User: The target is Metanogen output domain-containing protein, from the Asgard group.

Target sequence: MPKIENPLLISLYSYYVEKTLSETKSIEEANQRLRELGKEIGQQVYLNTEIVEKTKDNVATREDVAKLIEIIYKVLFDKKPNDIDMKSARGSVRITDDDCVWCQEVNLEGMRGFGYCEVFSGILEAVLEFKDVDAKVFQEMSKATGADSCIWNVRLV

Starting binder: MSDAERFSEDLQAQVEANLAAARASEADDAADEVAFLEFIRGQLNEVRQEIEDHGGGLTDEQIMRLLQPAIASMMAYYFIFYKKRHR

Co-folded model of the target and the binder:
């Protein structure tokens, strides 16, 4: 089973993705709708879990952002991402997860640019917003669309 | 009936089936599963009531905009309350 162990929750997300794809005019619009869903989740999760108390108030550096991401991942998914890369691009933090909880059994081959796990991008954006960090988060690669890993980019503005 | 209304009805049927199974279960987390499913059912009932209040005049996009905050709340509930945090 995926790391999210509730089948109904996975079915609910899959349905939301399918309807979003069918009702939007572009893949980028679909990605944005998934990020919007994620922001709503992240706002509630930040305020109502131990994320708020376990994370620093002053998040200023990419290293601070990386530590924040590790805490969010542990609290929500009880795991670590495979890698958090702060070195390859200035102003960015990249998250790699080989066994993403959202998309392990999803196959949307050929959907170039679609971020099946953009819900997590939205969750991260919401938490960073509470920390007064101006960032854009997006999914660069998804296993659901044929990549070897799910990869997110946190671009600090 | 729109596709979004059809999904809401199908999901409600799935929730009722899962509720019956959880209520019959002797698993340690059965009570948490029932609470989660009752929360989901409540959220879906609110969306259905809103659709009915509009007399069936909503587009699929408008219905999905009503569903979005409900789905977000259901998913947030899972992360906040569900069994990994209460075990």

Expert: All structures and binding effects here are computed predictions, not measurements.

User: The first trial gives the binder lysine in place of both Glu61, which grazes target Glu23, and Ala76, which rests against target Gln44. What's the predicted effect on binding?

Expert: Strongly negative. Lys76 still meets Gln44, but Lys61 sits near target Arg33. Charge repulsion, crowding at 76 or both may be responsible.

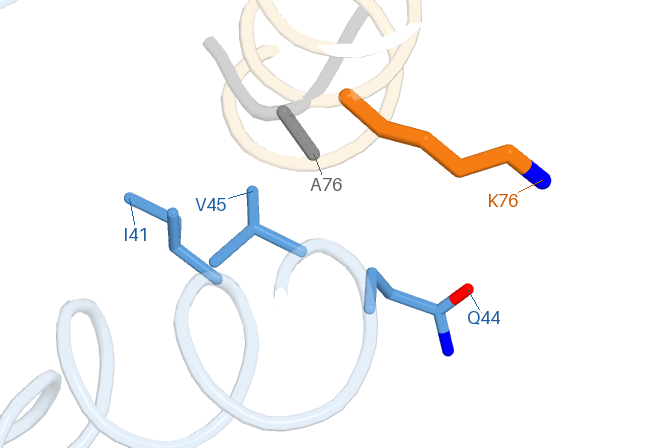
Lysine in place of Ala76 by target Ile41, Gln44 and Val45, with the old side chain gray, the new orange and the target's residues blue. These views use one predicted model apiece and draw its polar contacts as dashes; a bond that most other predictions lack is treated as absent in the text.

User: Take asparagine in place of Asp3, which skims target Tyr15 and Lys19, and leucine in place of Ala76, against target Gln44. Is the modelled binder stickier?

Expert: No, far less sticky. Asn3 keeps those faint contacts, while Leu76 reaches target Val45 and binder Ile80 loses it. The bulkier residue may displace its neighbor.

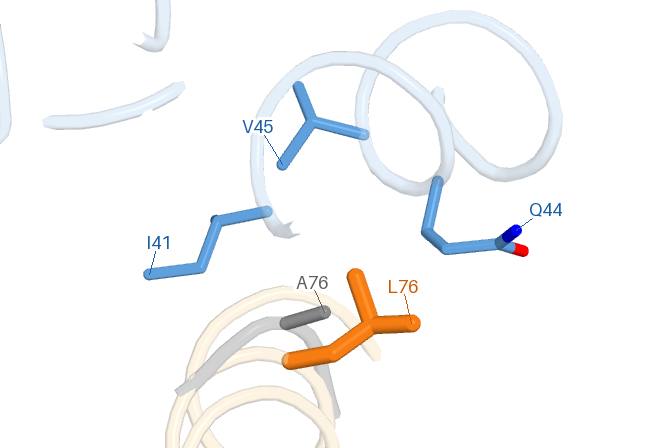
Leucine in place of Ala76, by target Ile41, Gln44 and Val45.

User: Binder Ser8 and Gly57 have no lasting target contact. Are leucine in place of Ser8 and arginine in place of Gly57 likely to make it stickier?

Expert: Yes, predicted stickier, and both enter the running best. Neither engages the target, though binder Asp3 and the Ala4 backbone gain hydrogen bonds to target Tyr15. The benefit may be indirect.

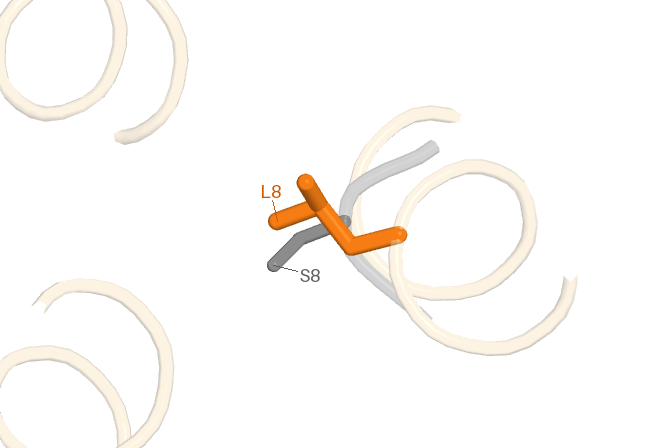
Leucine in place of Ser8, with no target residue near enough to draw.

User: Consider leucine in place of Ala72, against target Glu40, and asparagine in place of Arg87, against target Asp78. Is that a predicted downgrade from the running best?

Expert: Yes, a large one. Leu72 stays against Glu40, Asn87 only brushes Asp78, and binder Asp3 loses its bonds to target Tyr15 and Lys19. Leucine may be too bulky here, though either swap could be responsible.

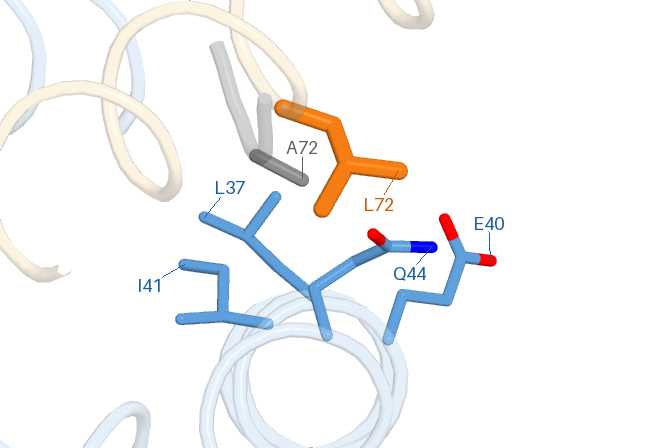
Leucine in place of Ala72, by target Leu37, Glu40, Ile41 and Gln44.

User: Next is glutamate in place of Asp3, bonded to target Tyr15 and Lys19, and proline in place of Ala72, against target Glu40. Which way, if any, does predicted binding move?

Expert: It stays about level, so neither is kept. Glu3 loses those bonds and nears target Glu18, a like charge. Compact Pro72 adds contact with target Leu37, perhaps compensating.

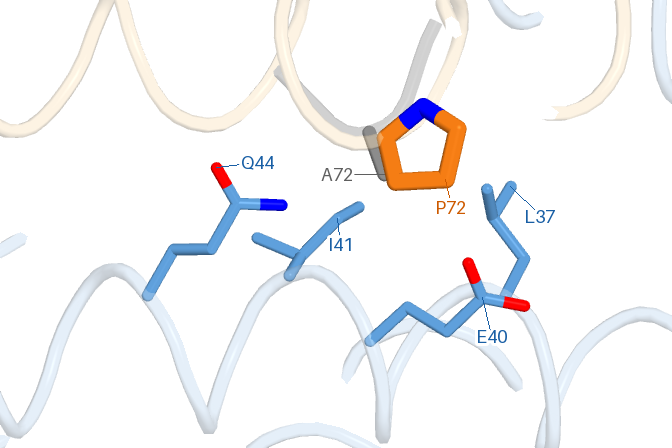
Proline in place of Ala72, by target Leu37, Glu40, Ile41 and Gln44.

User: Binder Arg65 lies near target Arg33, and binder Gln68 hydrogen-bonds to target Tyr16 and Glu40. Do aspartate in place of Arg65 and isoleucine in place of Gln68 cost any predicted binding?

Expert: Yes, binding is lost in the model. Asp65 forms a salt bridge with Arg33, but Ile68 lies against target Tyr16, Leu37 and Glu40 without hydrogen bonds. Their loss may outweigh the bridge.

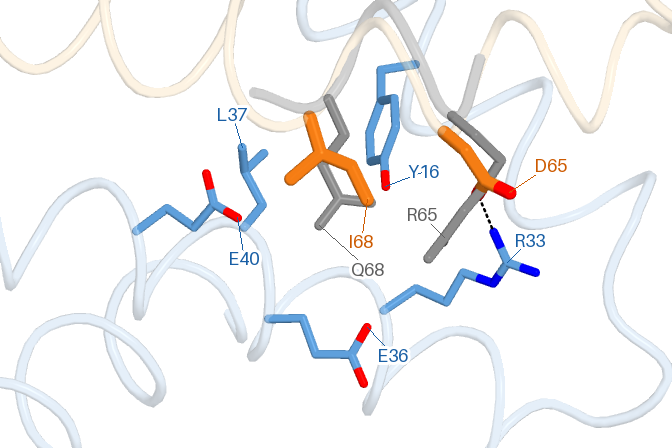
Isoleucine in place of Gln68 and aspartate in place of Arg65, by target Tyr16, Arg33 and Glu40.

User: What's the predicted effect of valine in place of both Met64, against target Tyr15, Tyr16 and Lys19, and Ile80, against target Val45, Asn48 and Thr49?

Expert: About neutral, so the running best stands. Val64 gives up Tyr15 and Val80 gives up Thr49, but the smaller hydrophobic residues apparently preserve enough packing.

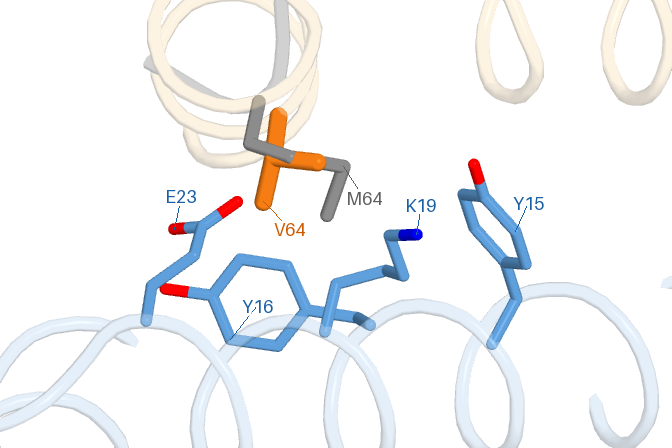
Valine in place of Met64, by target Tyr15, Tyr16 and Lys19.

User: Take arginine in place of Glu61, against target Glu23, and glycine in place of Ala72, against target Glu40. Is the modelled binder stickier?

Expert: No, less sticky. Arg61 approaches positively charged target Arg33, and Gly72 only skims target Leu37, Ile41 and Gln44. Repulsion, thinner packing or a more flexible helix could each contribute.

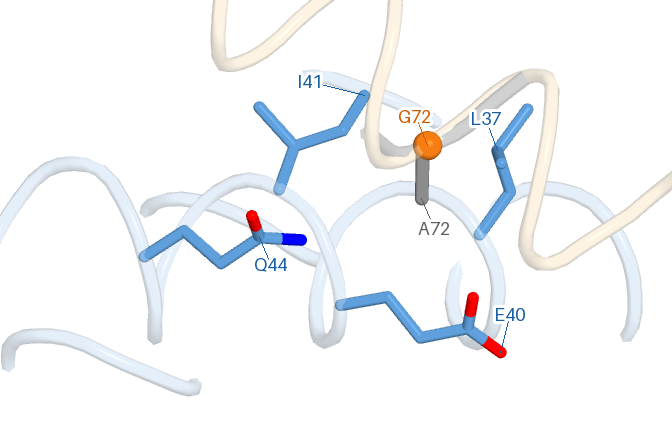
Glycine in place of Ala72, by target Leu37, Glu40, Ile41 and Gln44.

User: Now histidine in place of Gln68, bonded to target Tyr16 and Glu40, and proline in place of Ala76, against target Gln44. Is that likely stickier?

Expert: No, predicted far less sticky. His68 keeps the hydrogen bonds, while Pro76 adds target Ile41 and binder Ile80 loses target Val45. Proline may distort the helix here, but histidine cannot be cleared.

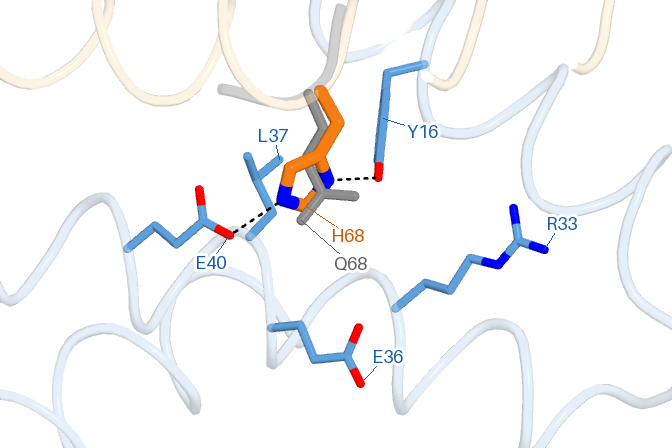
Histidine in place of Gln68, by target Tyr16, Leu37 and Glu40.

User: Consider isoleucine in place of Ala76, against target Gln44, and lysine in place of Arg87, against target Asp78. Should we expect a downgrade?

Expert: Yes, a predicted downgrade. Ile76 adds target Ile41, but Lys87 leaves Asp78 and binder Gln68 loses its hydrogen bond to target Glu40. This again suggests that alanine suits the space at 76.

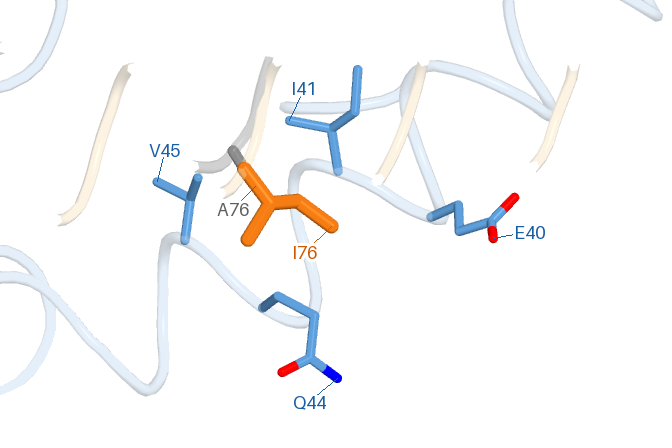
Isoleucine in place of Ala76, by target Glu40, Ile41, Gln44 and Val45.

User: Next is glycine in place of Glu61, against target Glu23, and lysine in place of Met64, against target Tyr15, Tyr16 and Lys19. Which way, if any, does computed binding move?

Expert: Downward. Gly61 makes no lasting contact, and Lys64 trades methionine's partners for a salt bridge with Glu23. That bridge may not repay the lost packing against the tyrosines, and glycine may loosen the helix.

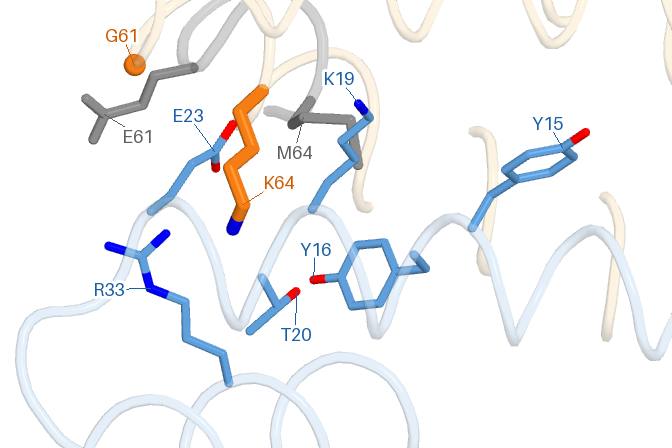
Lysine in place of Met64 and glycine in place of Glu61, by target Tyr15, Tyr16, Lys19 and Glu23.

User: Take methionine in place of Phe36, against target Asn6 and Leu9, and glutamine in place of Ser73, which grazes target Gln44. Is there any predicted cost?

Expert: No, modelled binding roughly holds, and the running best stays. Both new residues only brush those partners, suggesting that the Phe36 ring is dispensable.

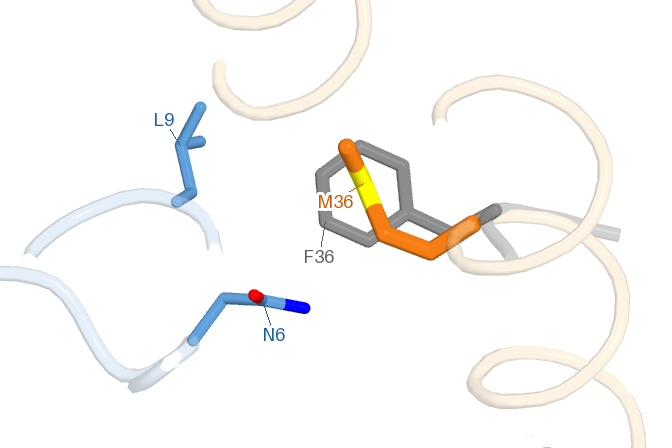
Methionine in place of Phe36, by target Asn6 and Leu9.

User: Binder Phe79 nestles against target Leu76, Phe77 and Trp102, and binder Lys84 pairs with target Glu50. What's the predicted effect of arginine in place of Phe79 and asparagine in place of Lys84?

Expert: Negative. Arg79 merely skims target Thr49 and Val75, Asn84 loses the salt bridge, and the binder shifts on the target. A charged residue probably suits that hydrophobic patch poorly.

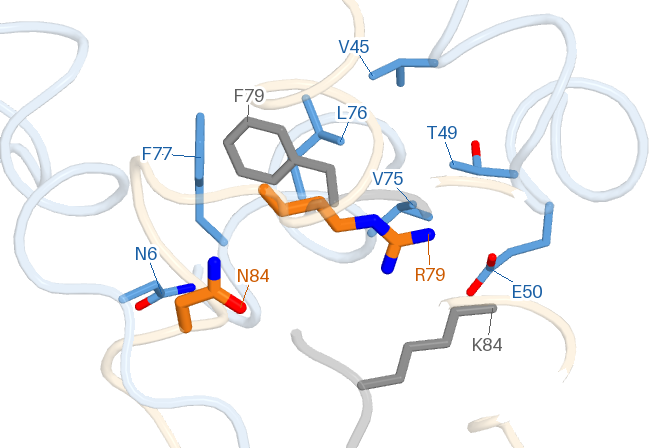
Arginine in place of Phe79 and asparagine in place of Lys84, by target Thr49, Glu50, Val75, Leu76 and Phe77.

User: Now lysine in place of Pro69, which grazes target Glu40, and threonine in place of Phe79, against target Leu76, Phe77 and Trp102. Is the modelled binder stickier?

Expert: No, less sticky. Lys69 also just grazes Glu40. Thr79 meets target Val45, Val75 and Leu76 but misses the aromatic rings, plausibly because it is too short.

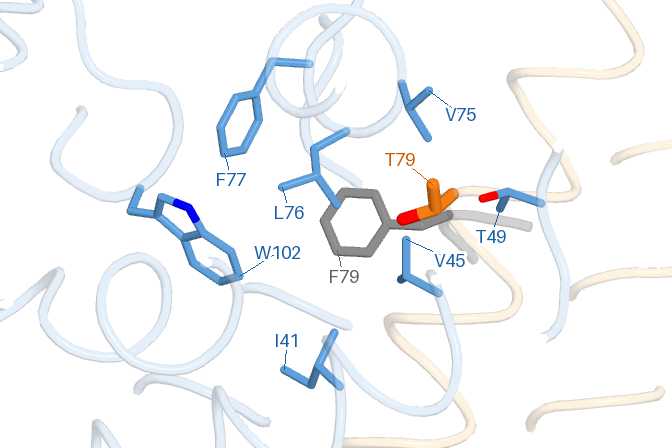
Threonine in place of Phe79, by target Val45, Leu76, Phe77 and Trp102.

User: Binder Ala13 and Phe39 lack consistent target contacts. Are arginine in place of Ala13 and lysine in place of Phe39 likely to make it stickier?

Expert: Yes, predicted stickier, and both join the running best. Lys39 hydrogen-bonds to target Gln44, as binder Ser73 now does, while Arg13 stays unengaged. Polar partners for that amide may explain the gain, though neither swap is tested alone.

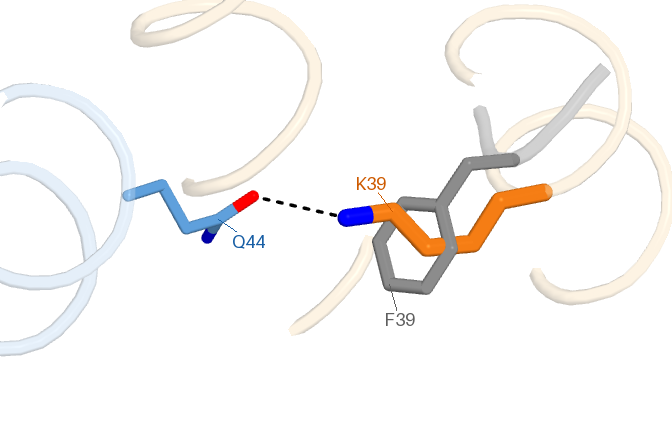
Lysine in place of Phe39 by target Gln44, with the old binder overlaid on the new pose.

User: Consider valine in place of Ile40 and glutamate in place of Arg48, where neither old residue holds a target contact. Is that a predicted downgrade?

Expert: No, essentially a lateral move, and neither is kept. Both remain unengaged, and a new salt bridge between binder Glu61 and target Arg33 brings no clear benefit.

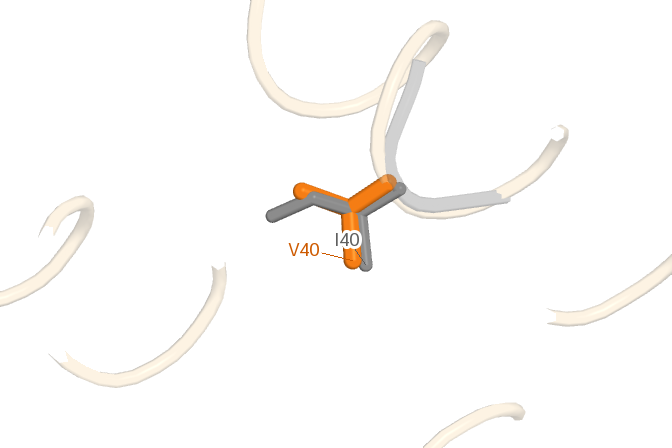
Valine in place of Ile40, with no target residue near enough to draw.

User: Which design is best overall?

Expert: The one with leucine in place of Ser8, arginine in place of both Ala13 and Gly57, and lysine in place of Phe39. It is predicted to bind far better than the start, with a confidently modelled interface.

Final binder: MSDAERFLEDLQRQVEANLAAARASEADDAADEVAFLEKIRGQLNEVRQEIEDHGGRLTDEQIMRLLQPAIASMMAYYFIFYKKRHR

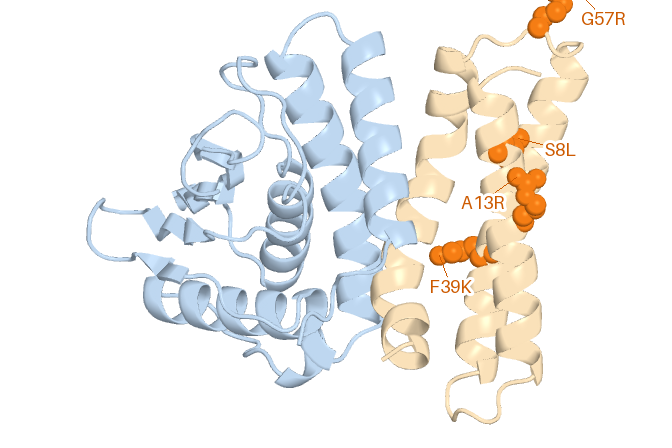
The final complex, with the target pale blue, the binder pale orange and the changed side chains as orange spheres.

User: What does this target want from a binder?

Expert: The predictions favor a largely hydrophobic face on the binder's third helix. Aromatic Phe79 meets target Leu76, Phe77 and Trp102, while binder Ile71, Met74, Met75 and Tyr78 cover the surface around target Leu9 and Leu12. Binder positions 64 and 80 suit hydrophobic residues, with valine tolerated.

They also favor compact residues facing target Glu40 and Gln44: alanine or proline at 72, and alanine at 76. Polar contacts surround this core, joining binder Gln68 to target Tyr16 and Glu40, binder Lys39 and Ser73 to target Gln44, and binder Asp3 to target Tyr15 and Lys19.

They disfavor bulk or proline at binder position 76, leucine or glycine at 72, lysine at 64, positive charge at 61 near target Arg33, and replacing Gln68 or Phe79. Because the swaps come in pairs, each of these preferences is an inference.